# Substitutions in a nanobody designed against a Dabb family protein

Target, a Dabb family protein from a Chloroflexaceae bacterium: MIRHMVLFRRHPDASDHQIAALLAMLRKLPETIPEIRSFEVANDEVGSDRSATFGLLSHFDDMAALRRYQEHPDHQAVVAHIRVLTEWSRTWDYTVETSESSETCDA

Starting nanobody (VHH): QVKLEESGGGSVQAGGSLRLSCAASGHTFRIDVMGWFRQVPGKEREGVARIDTPYKVSWYADSVRDRFTISQDNAKNTVYLQMNSLKLEDTAIYYCTLEYSGLDGFGPLKTVWGQGTQVTVSS

Computed backbone of the complex, before any changes:
Amino acid sequence: MIRHMVLFRRHPDASDHQIAALLAMLRKLPETIPEIRSFEVANDEVGSDRSATFGLLSHFDDMAALRRYQEHPDHQAVVAHIRVLTEWSRTWDYTVETSESSETCDA
Amino acid sequence: QVKLEESGGGSVQAGGSLRLSCAASGHTFRIDVMGWFRQVPGKEREGVARIDTPYKVSWYADSVRDRFTISQDNAKNTVYLQMNSLKLEDTAIYYCTLEYSGLDGFGPLKTVWGQGTQVTVSS
Repeated sequence: MIRHMVLFRRHPDASDHQIAALLAMLRKLPETIPEIRSFEVANDEVGSDRSATFGLLSHFDDMAALRRYQEHPDHQAVVAHIRVLTEWSRTWDYTVETSESSETCDA
Repeated sequence: QVKLEESGGGSVQAGGSLRLSCAASGHTFRIDVMGWFRQVPGKEREGVARIDTPYKVSWYADSVRDRFTISQDNAKNTVYLQMNSLKLEDTAIYYCTLEYSGLDGFGPLKTVWGQGTQVTVSS
């Protein structure tokens, strides 16, 4: 399983309601992109000089699934909004061990 | 060297209209965002409008929403700002911007600024 993490820094000029609308768009991606196994979007709660503004944590079956997600038209449309509302984003993608033992249980 | 050439500034009465233009040249990178900032003397620069180059998604500051329209030419090197229903508070120096994130898309966006064009709204 691949974990896909992204941190974002909002533009200073973006309003809170514009950022909330962006978060709502992100949260709808699992409804139309079947590759997404899990998808969490949250605001940063610390707010330090080193903090991002918000981020996402998601999971995909493999790197090919992550690539199909990134190339999906609905994802690309949300990325256009990210470009005009954020100063930067950073990704961190890596393989995680899953609870696959629960998938092989006596069921 | 990348250059931004702004035009269309000037003086107009309140309620009037102006159209700003900004042409980018000399760049070797793909442009991600073009836009406009403005600055009133003694205040910080504030964003006015931005447009995403691939999908042409627009953002507007709340103070100009429904009055200003940002657009981009088909070659994606020129951005326009149509300013309607101008108010005295719209008086500022308007700066064109372009943003890019480099060849691999990592790191902070780099911003190139125009020289600025004066817009003056009078009663």

The site centred on the target's helical stretch from Gln76 to Leu85, together with His11, Asp13 and Gln18. The starting binder engaged it mainly through CDR2. All structures and binding effects described here are computational predictions, not experimental results. Numbering is sequential along each chain, and residues belong to the binder unless assigned to the target.

## Candidate 1

The binding prediction for R50D+E99Q+P108R+L109D was a large loss, with no reliable pose. Arg50 in CDR2 had packed against target His11 and Val84 and hydrogen-bonded to the Val84 backbone. A short, acidic aspartate probably could not replace it, although the three peripheral CDR3 substitutions may have contributed.

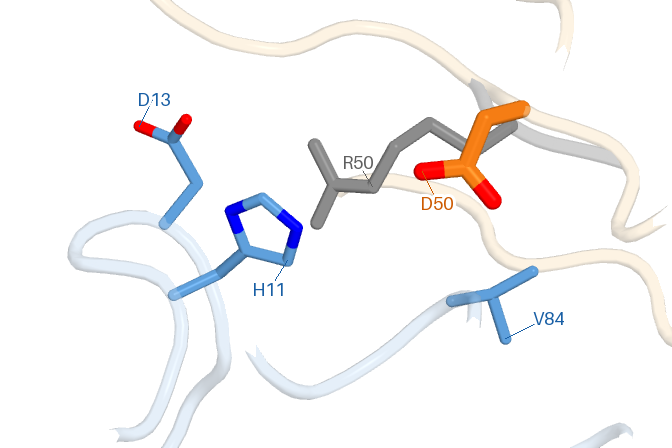
R50D overlaid on the earlier pose, with the old side chain gray, the new one orange and target His11, Asp13 and Val84 blue. Here and below, any dashes link polar atoms that lie close in one sampled model; the text goes by what most predictions agree on, which may be fewer bonds.

## Candidate 2

Carrying P54L+V57I+G107L+P108V, the modelled complex appeared less stable than the best design so far. In CDR2, Leu54 lost the proline's packing against target Arg83, while Ile57 kept contact with target Ala80 and His81. Leu107 gained a backbone hydrogen bond to target Ser89, and Asp32 a salt bridge to target Arg83, but these apparently did not compensate.

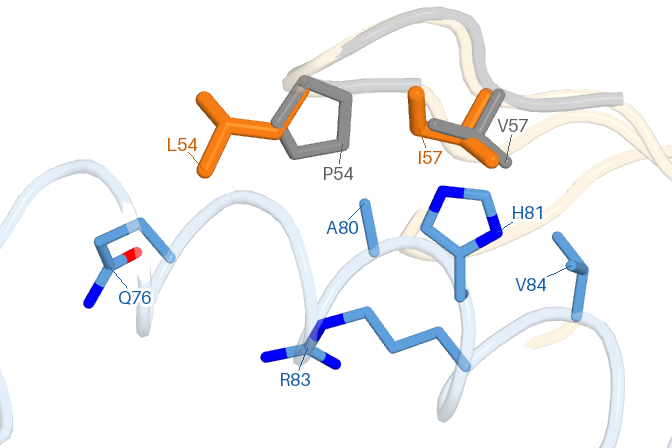
V57I and P54L near target Ala80, His81 and Arg83.

## Candidate 3

The predicted effect of D52T+V57F+F106L was much weaker binding, and placement became uncertain. Threonine could not reproduce the salt bridge from Asp52 to target Arg83, and phenylalanine may have crowded the space Val57 occupied against target Ala80 and His81. Phe106 had made only marginal contact.

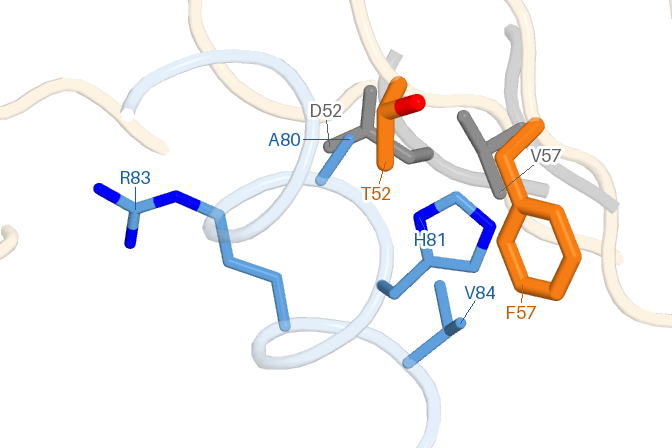
V57F and D52T near target Ala80, His81 and Arg83.

## Candidate 4

With D52N, predicted binding deteriorated relative to the best design so far, and no dependable pose emerged. Asp52 had packed against target Ala80 and paired with target Arg83. Asparagine is similar in shape but neutral, so it probably gave up the binder's only salt bridge to that arginine without adding anything in return.

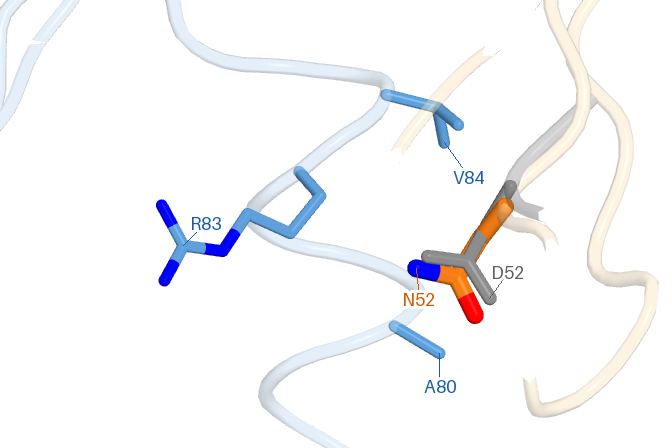
D52N beside target Ala80, Arg83 and Val84.

## Candidate 5

For R50S+P54N, the prediction was a large loss of binding, without a trustworthy pose. Serine was probably too short to reach target His11 and Val84 as Arg50 had, and polar asparagine replaced the proline ring that had rested against target Arg83.

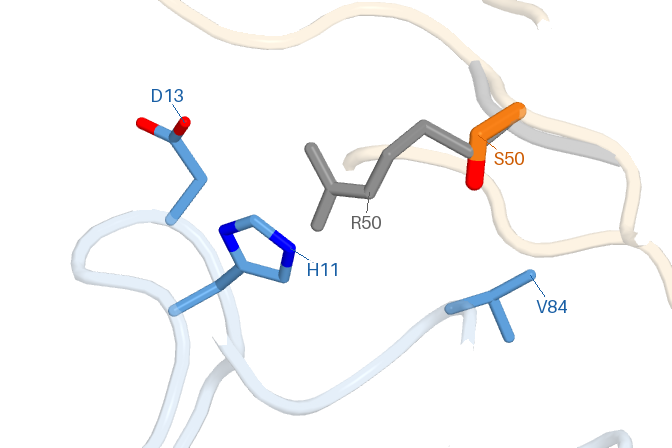
R50S overlaid on the earlier pose, near target His11, Asp13 and Val84.

## Candidate 6

Carrying W59G, the modelled complex appeared far less stable and had no well-defined pose. Trp59 in CDR2 had covered target Asp13, Gln18, Val84 and Leu85 and hydrogen-bonded to Gln18. Glycine removed both the broad ring and its hydrogen-bond donor, suggesting that this side chain anchored the interface.

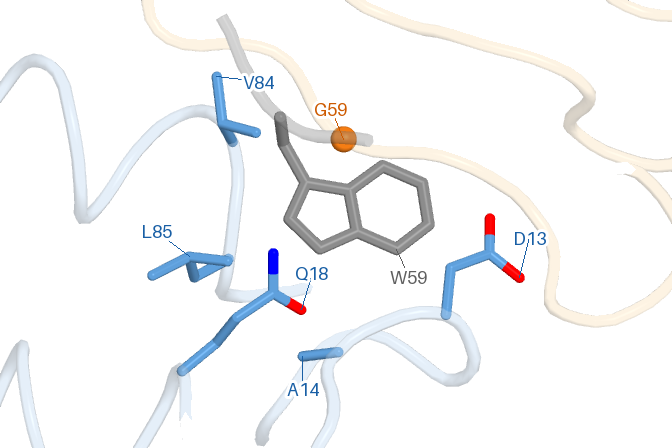
W59G near target Asp13, Gln18, Val84 and Leu85.

## Candidate 7

V33Q+R50G was expected to weaken binding greatly, and the binder could not be placed reliably. Glycine left no side chain to reach target His11 and Val84. In CDR1, a longer, polar glutamine replaced the valine that had packed against target Arg83. Either change could have been responsible.

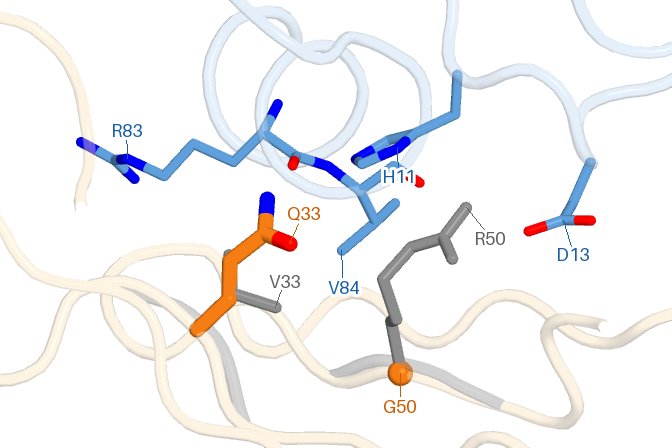
R50G and V33Q overlaid on the earlier pose, near target His11, Arg83 and Val84.

## Candidate 8

With P54S+V57G+W59L, predicted binding deteriorated sharply and the pose was unresolved. All three substitutions shrank CDR2 side chains that had lain against the target helix, between Ala80 and Leu85. Leucine remained hydrophobic but lacked the tryptophan's breadth and its ability to hydrogen-bond to target Gln18.

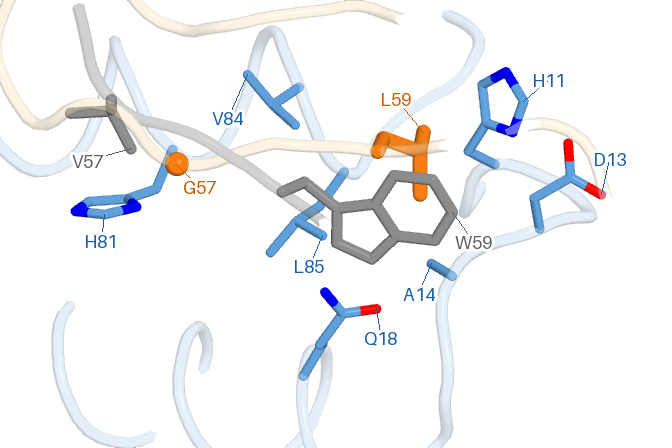
W59L and V57G near target Gln18, His81, Val84 and Leu85.

## Candidate 9

The binding prediction for D52H+E99D+P108R was a gain, and all three substitutions were carried forward. His52 packed against target Ala80 and Arg83, while Asp32 in CDR1 took over the salt bridge to that arginine and Tyr55 added contact with target Ala77. This redistribution may explain the gain, since Asp99 made no persistent contact and Arg108 sat near the like charge of target Arg90.

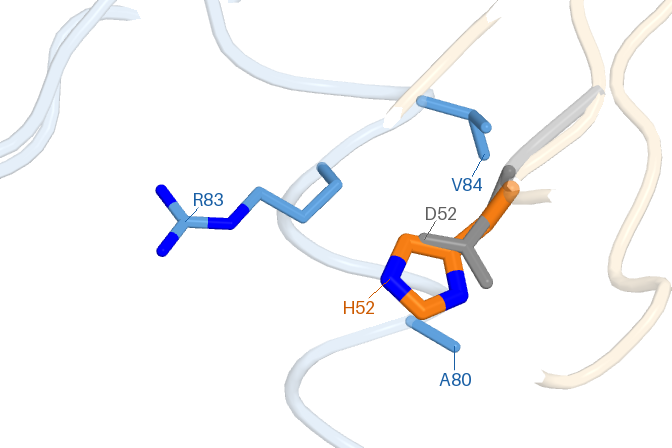
D52H beside target Ala80, Arg83 and Val84.

## Candidate 10

Carrying S58P, the modelled complex appeared more stable than the best design so far, and the proline was retained. Ser58 in CDR2 had made no persistent contact, and Pro58 only grazed target Val84. However, the pose shifted: Tyr100 gained a backbone hydrogen bond to target Arg83, and Arg108 no longer lay close to target Arg90. Proline may have acted indirectly by constraining the backbone between Val57 and Trp59.

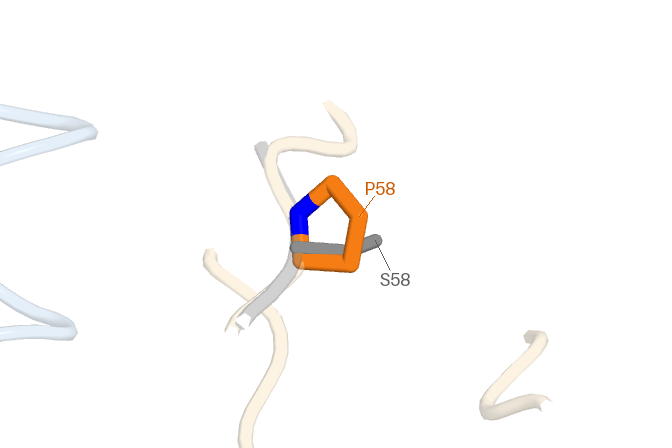
S58P, with no target residue close enough to be drawn.

## Candidate 11

The predicted effect of F29D+Y55M+S101E+L109Y was stronger binding, and the set was adopted. Where Leu109 in CDR3 had lacked stable contact, tyrosine packed against target Arg83, Thr86, Glu87 and Trp88 and hydrogen-bonded to Thr86. Met55 kept target Ala77 and Ala80 but lost the contacts with Gln76, while Asp29 and Glu101 made no lasting contact. Val33 also reached target Val84, and Phe106 gained a backbone hydrogen bond to target Arg90. Tyr109 was the most plausible contributor, though it was not tested alone.

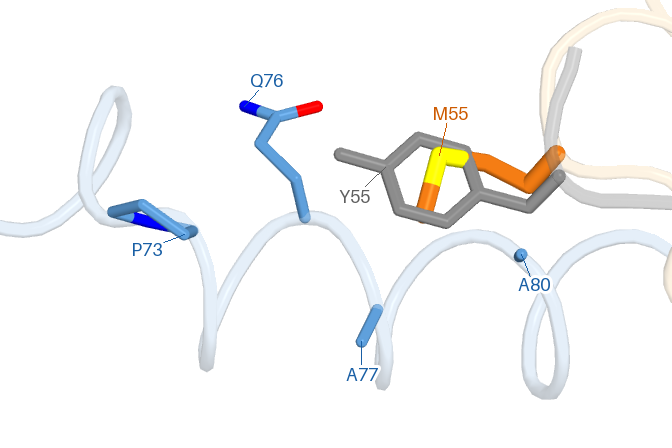
Y55M near target Gln76, Ala77 and Ala80.

## Candidate 12

With R50N+W59M, predicted binding deteriorated severely, leaving no credible pose. Arg50 had by then added a salt bridge to target Asp13, which asparagine could not form. Flexible methionine offered neither the flat ring that had covered target Val84 and Leu85 nor the tryptophan's hydrogen bond to target Gln18.

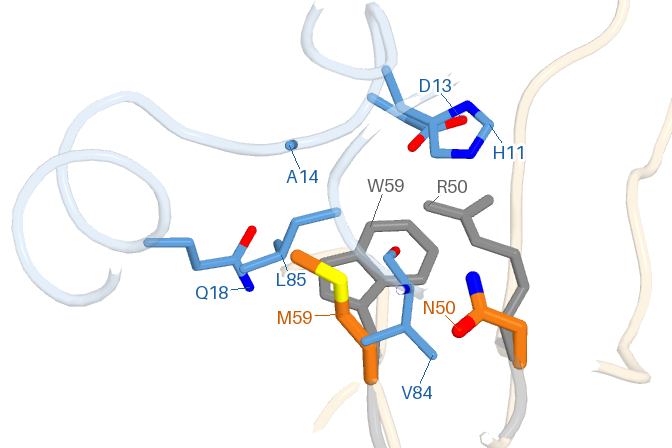
W59M and R50N overlaid on the earlier pose, near target Asp13, Gln18, Val84 and Leu85.

## Candidate 13

The binding prediction for H52W+W59Y+Y100D+L103K was a large loss, with the pose again uncertain. Tryptophan added bulk against target Ala80 and Arg83, while tyrosine offered a smaller ring and a differently placed donor near target Gln18. CDR3 also acquired two charges, one at position 100, which had bonded through backbone to target Arg83. Their effects could not be separated.

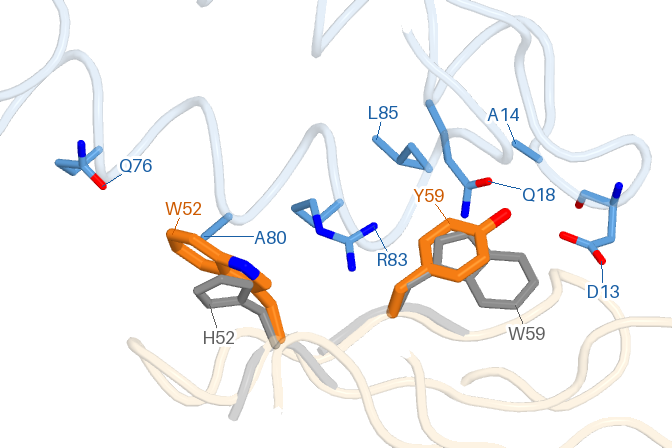
W59Y and H52W overlaid on the earlier pose, near target Gln18, Ala80, Arg83 and Leu85.

## Candidate 14

Carrying L103I+F106L+Y109H, the modelled complex appeared about as stable as the best design so far, which was kept. His109 gave up the tyrosine's packing and hydrogen bond and only brushed target Arg90. Leu106 exchanged a backbone hydrogen bond for glancing contacts, Ile103 made no stable contact, and Val33 left target Val84. These losses did not explain the unchanged outcome, and they cautioned against treating Tyr109 as essential.

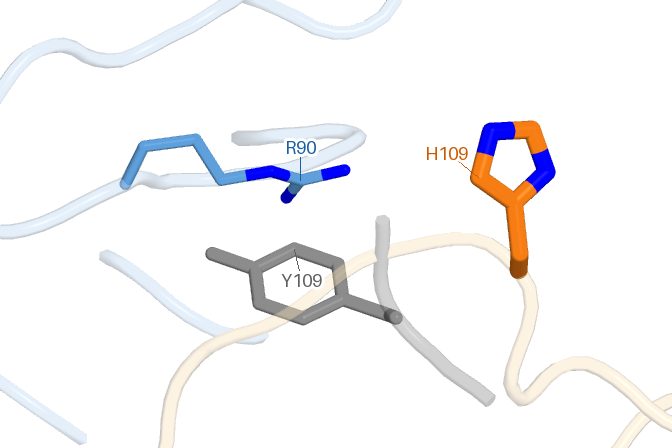
Y109H near target Arg90, with the earlier binder overlaid on the new pose.

## Candidate 15

F106M was expected to make binding neither stronger nor weaker, and it was not adopted. Methionine preserved the backbone hydrogen bond to target Arg90, an interaction that evidently did not require an aromatic ring. The salt bridge from Arg50 to target Asp13 disappeared at no apparent cost.

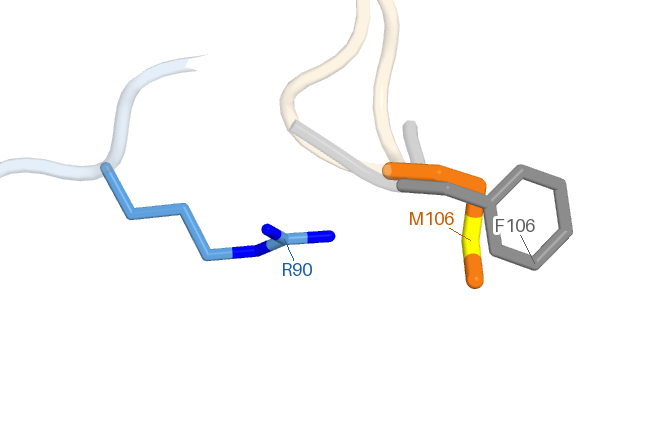
F106M beside target Arg90.

## Candidate 16

With I31A+T53L, predicted binding improved, and both substitutions were carried forward. Neither position, in CDR1 and CDR2 respectively, contacted the target persistently before or after. Gly107 replaced Phe106 in the backbone hydrogen bond to target Arg90, Tyr109 gained bonds to the backbone of target Glu87 and Ser89, and Arg50 lost its salt bridge. The benefit was probably indirect, perhaps from better seating of CDR3 along the target strand.

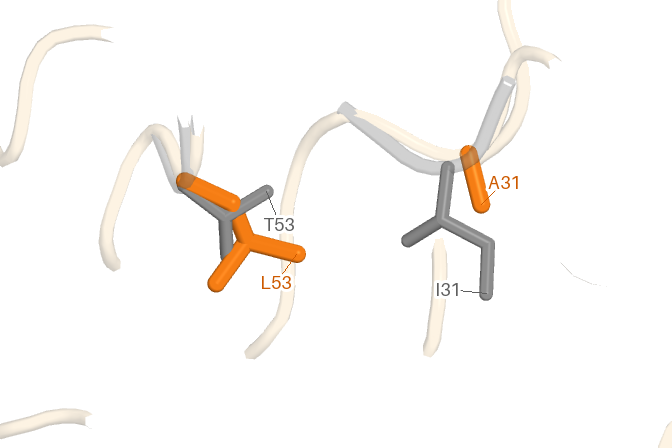
I31A and T53L, with no target residue close enough to be drawn.

## Candidate 17

For H52T+V57N, the prediction was a large loss of binding. Both new residues still touched target Ala80, but Thr52 lost target Arg83 and Asn57 lost target His81. Val33 packing on target Val84 and hydrogen bonds from Tyr100 and Tyr109 were also lost, although Arg50 regained its salt bridge. Small polar side chains appeared to cover this helix face poorly.

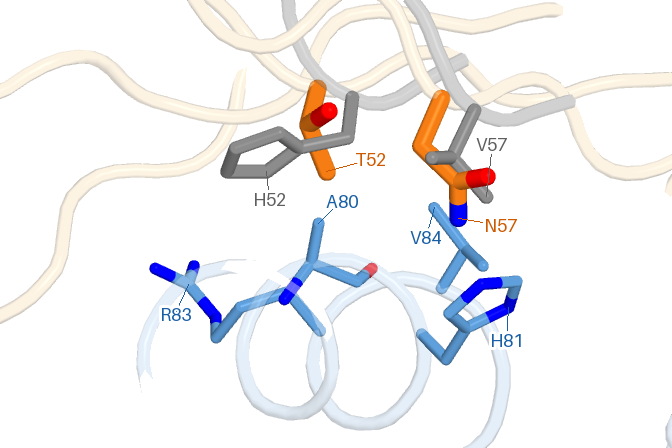
V57N and H52T near target Ala80, His81 and Arg83.

## Candidate 18

Carrying H52W, the modelled complex appeared far less stable than the best design so far. Tryptophan kept target Ala80 and Arg83 and also reached Val79. However, Val33, Met55 and Val57 lost their packing against target Val84, Ala80 and His81, respectively. The larger ring probably pushed its neighbours away from the helix.

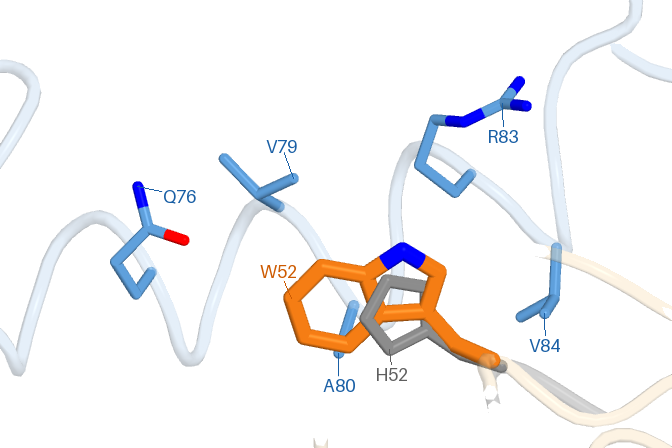
H52W near target Val79, Ala80 and Arg83.

## Final design and preferences of the target

Candidate 16 was the best design overall, with a confidently modelled interface and far better predicted binding than the start. It carried F29D+I31A+D52H+T53L+Y55M+S58P+E99D+S101E+P108R+L109Y.

Final sequence: QVKLEESGGGSVQAGGSLRLSCAASGHTDRADVMGWFRQVPGKEREGVARIHLPMKVPWYADSVRDRFTISQDNAKNTVYLQMNSLKLEDTAIYYCTLDYEGLDGFGRYKTVWGQGTQVTVSS

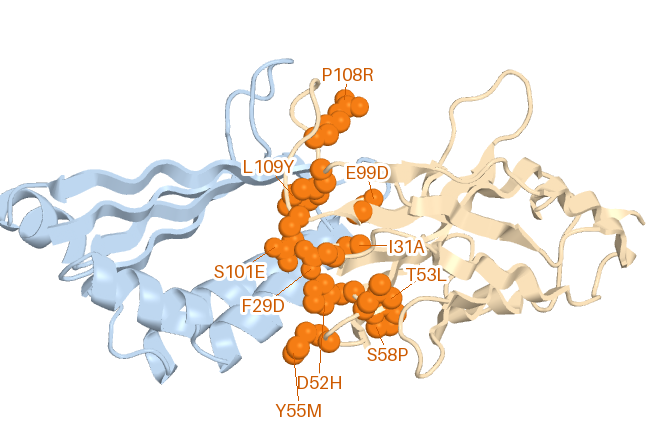
The final complex, with the target pale blue, the binder pale orange and side chains that differ from the start as orange spheres.

The predictions favored a broad, hydrogen-bonding tryptophan at position 59, against target Gln18, Val84 and Leu85, and a long arginine at 50, reaching target His11 and Val84. Every candidate replacing either fared much worse, although only Trp59 was replaced alone. Along the target helix, they favored a medium-sized histidine ring at 52 and nonpolar packing from Val33, Met55 and Val57, with acidic Asp32 pairing with target Arg83. Proline at 58 helped with little direct contact. CDR3 extended the interface to the target strand from Glu87 to Arg90 through Leu103, Tyr109 and backbone hydrogen bonds, and tolerated more variation. The predictions disfavored smaller side chains at 50 and 59, tryptophan or small neutral polar residues at 52, and combinations that placed glycine, asparagine or phenylalanine at 57 or removed Pro54.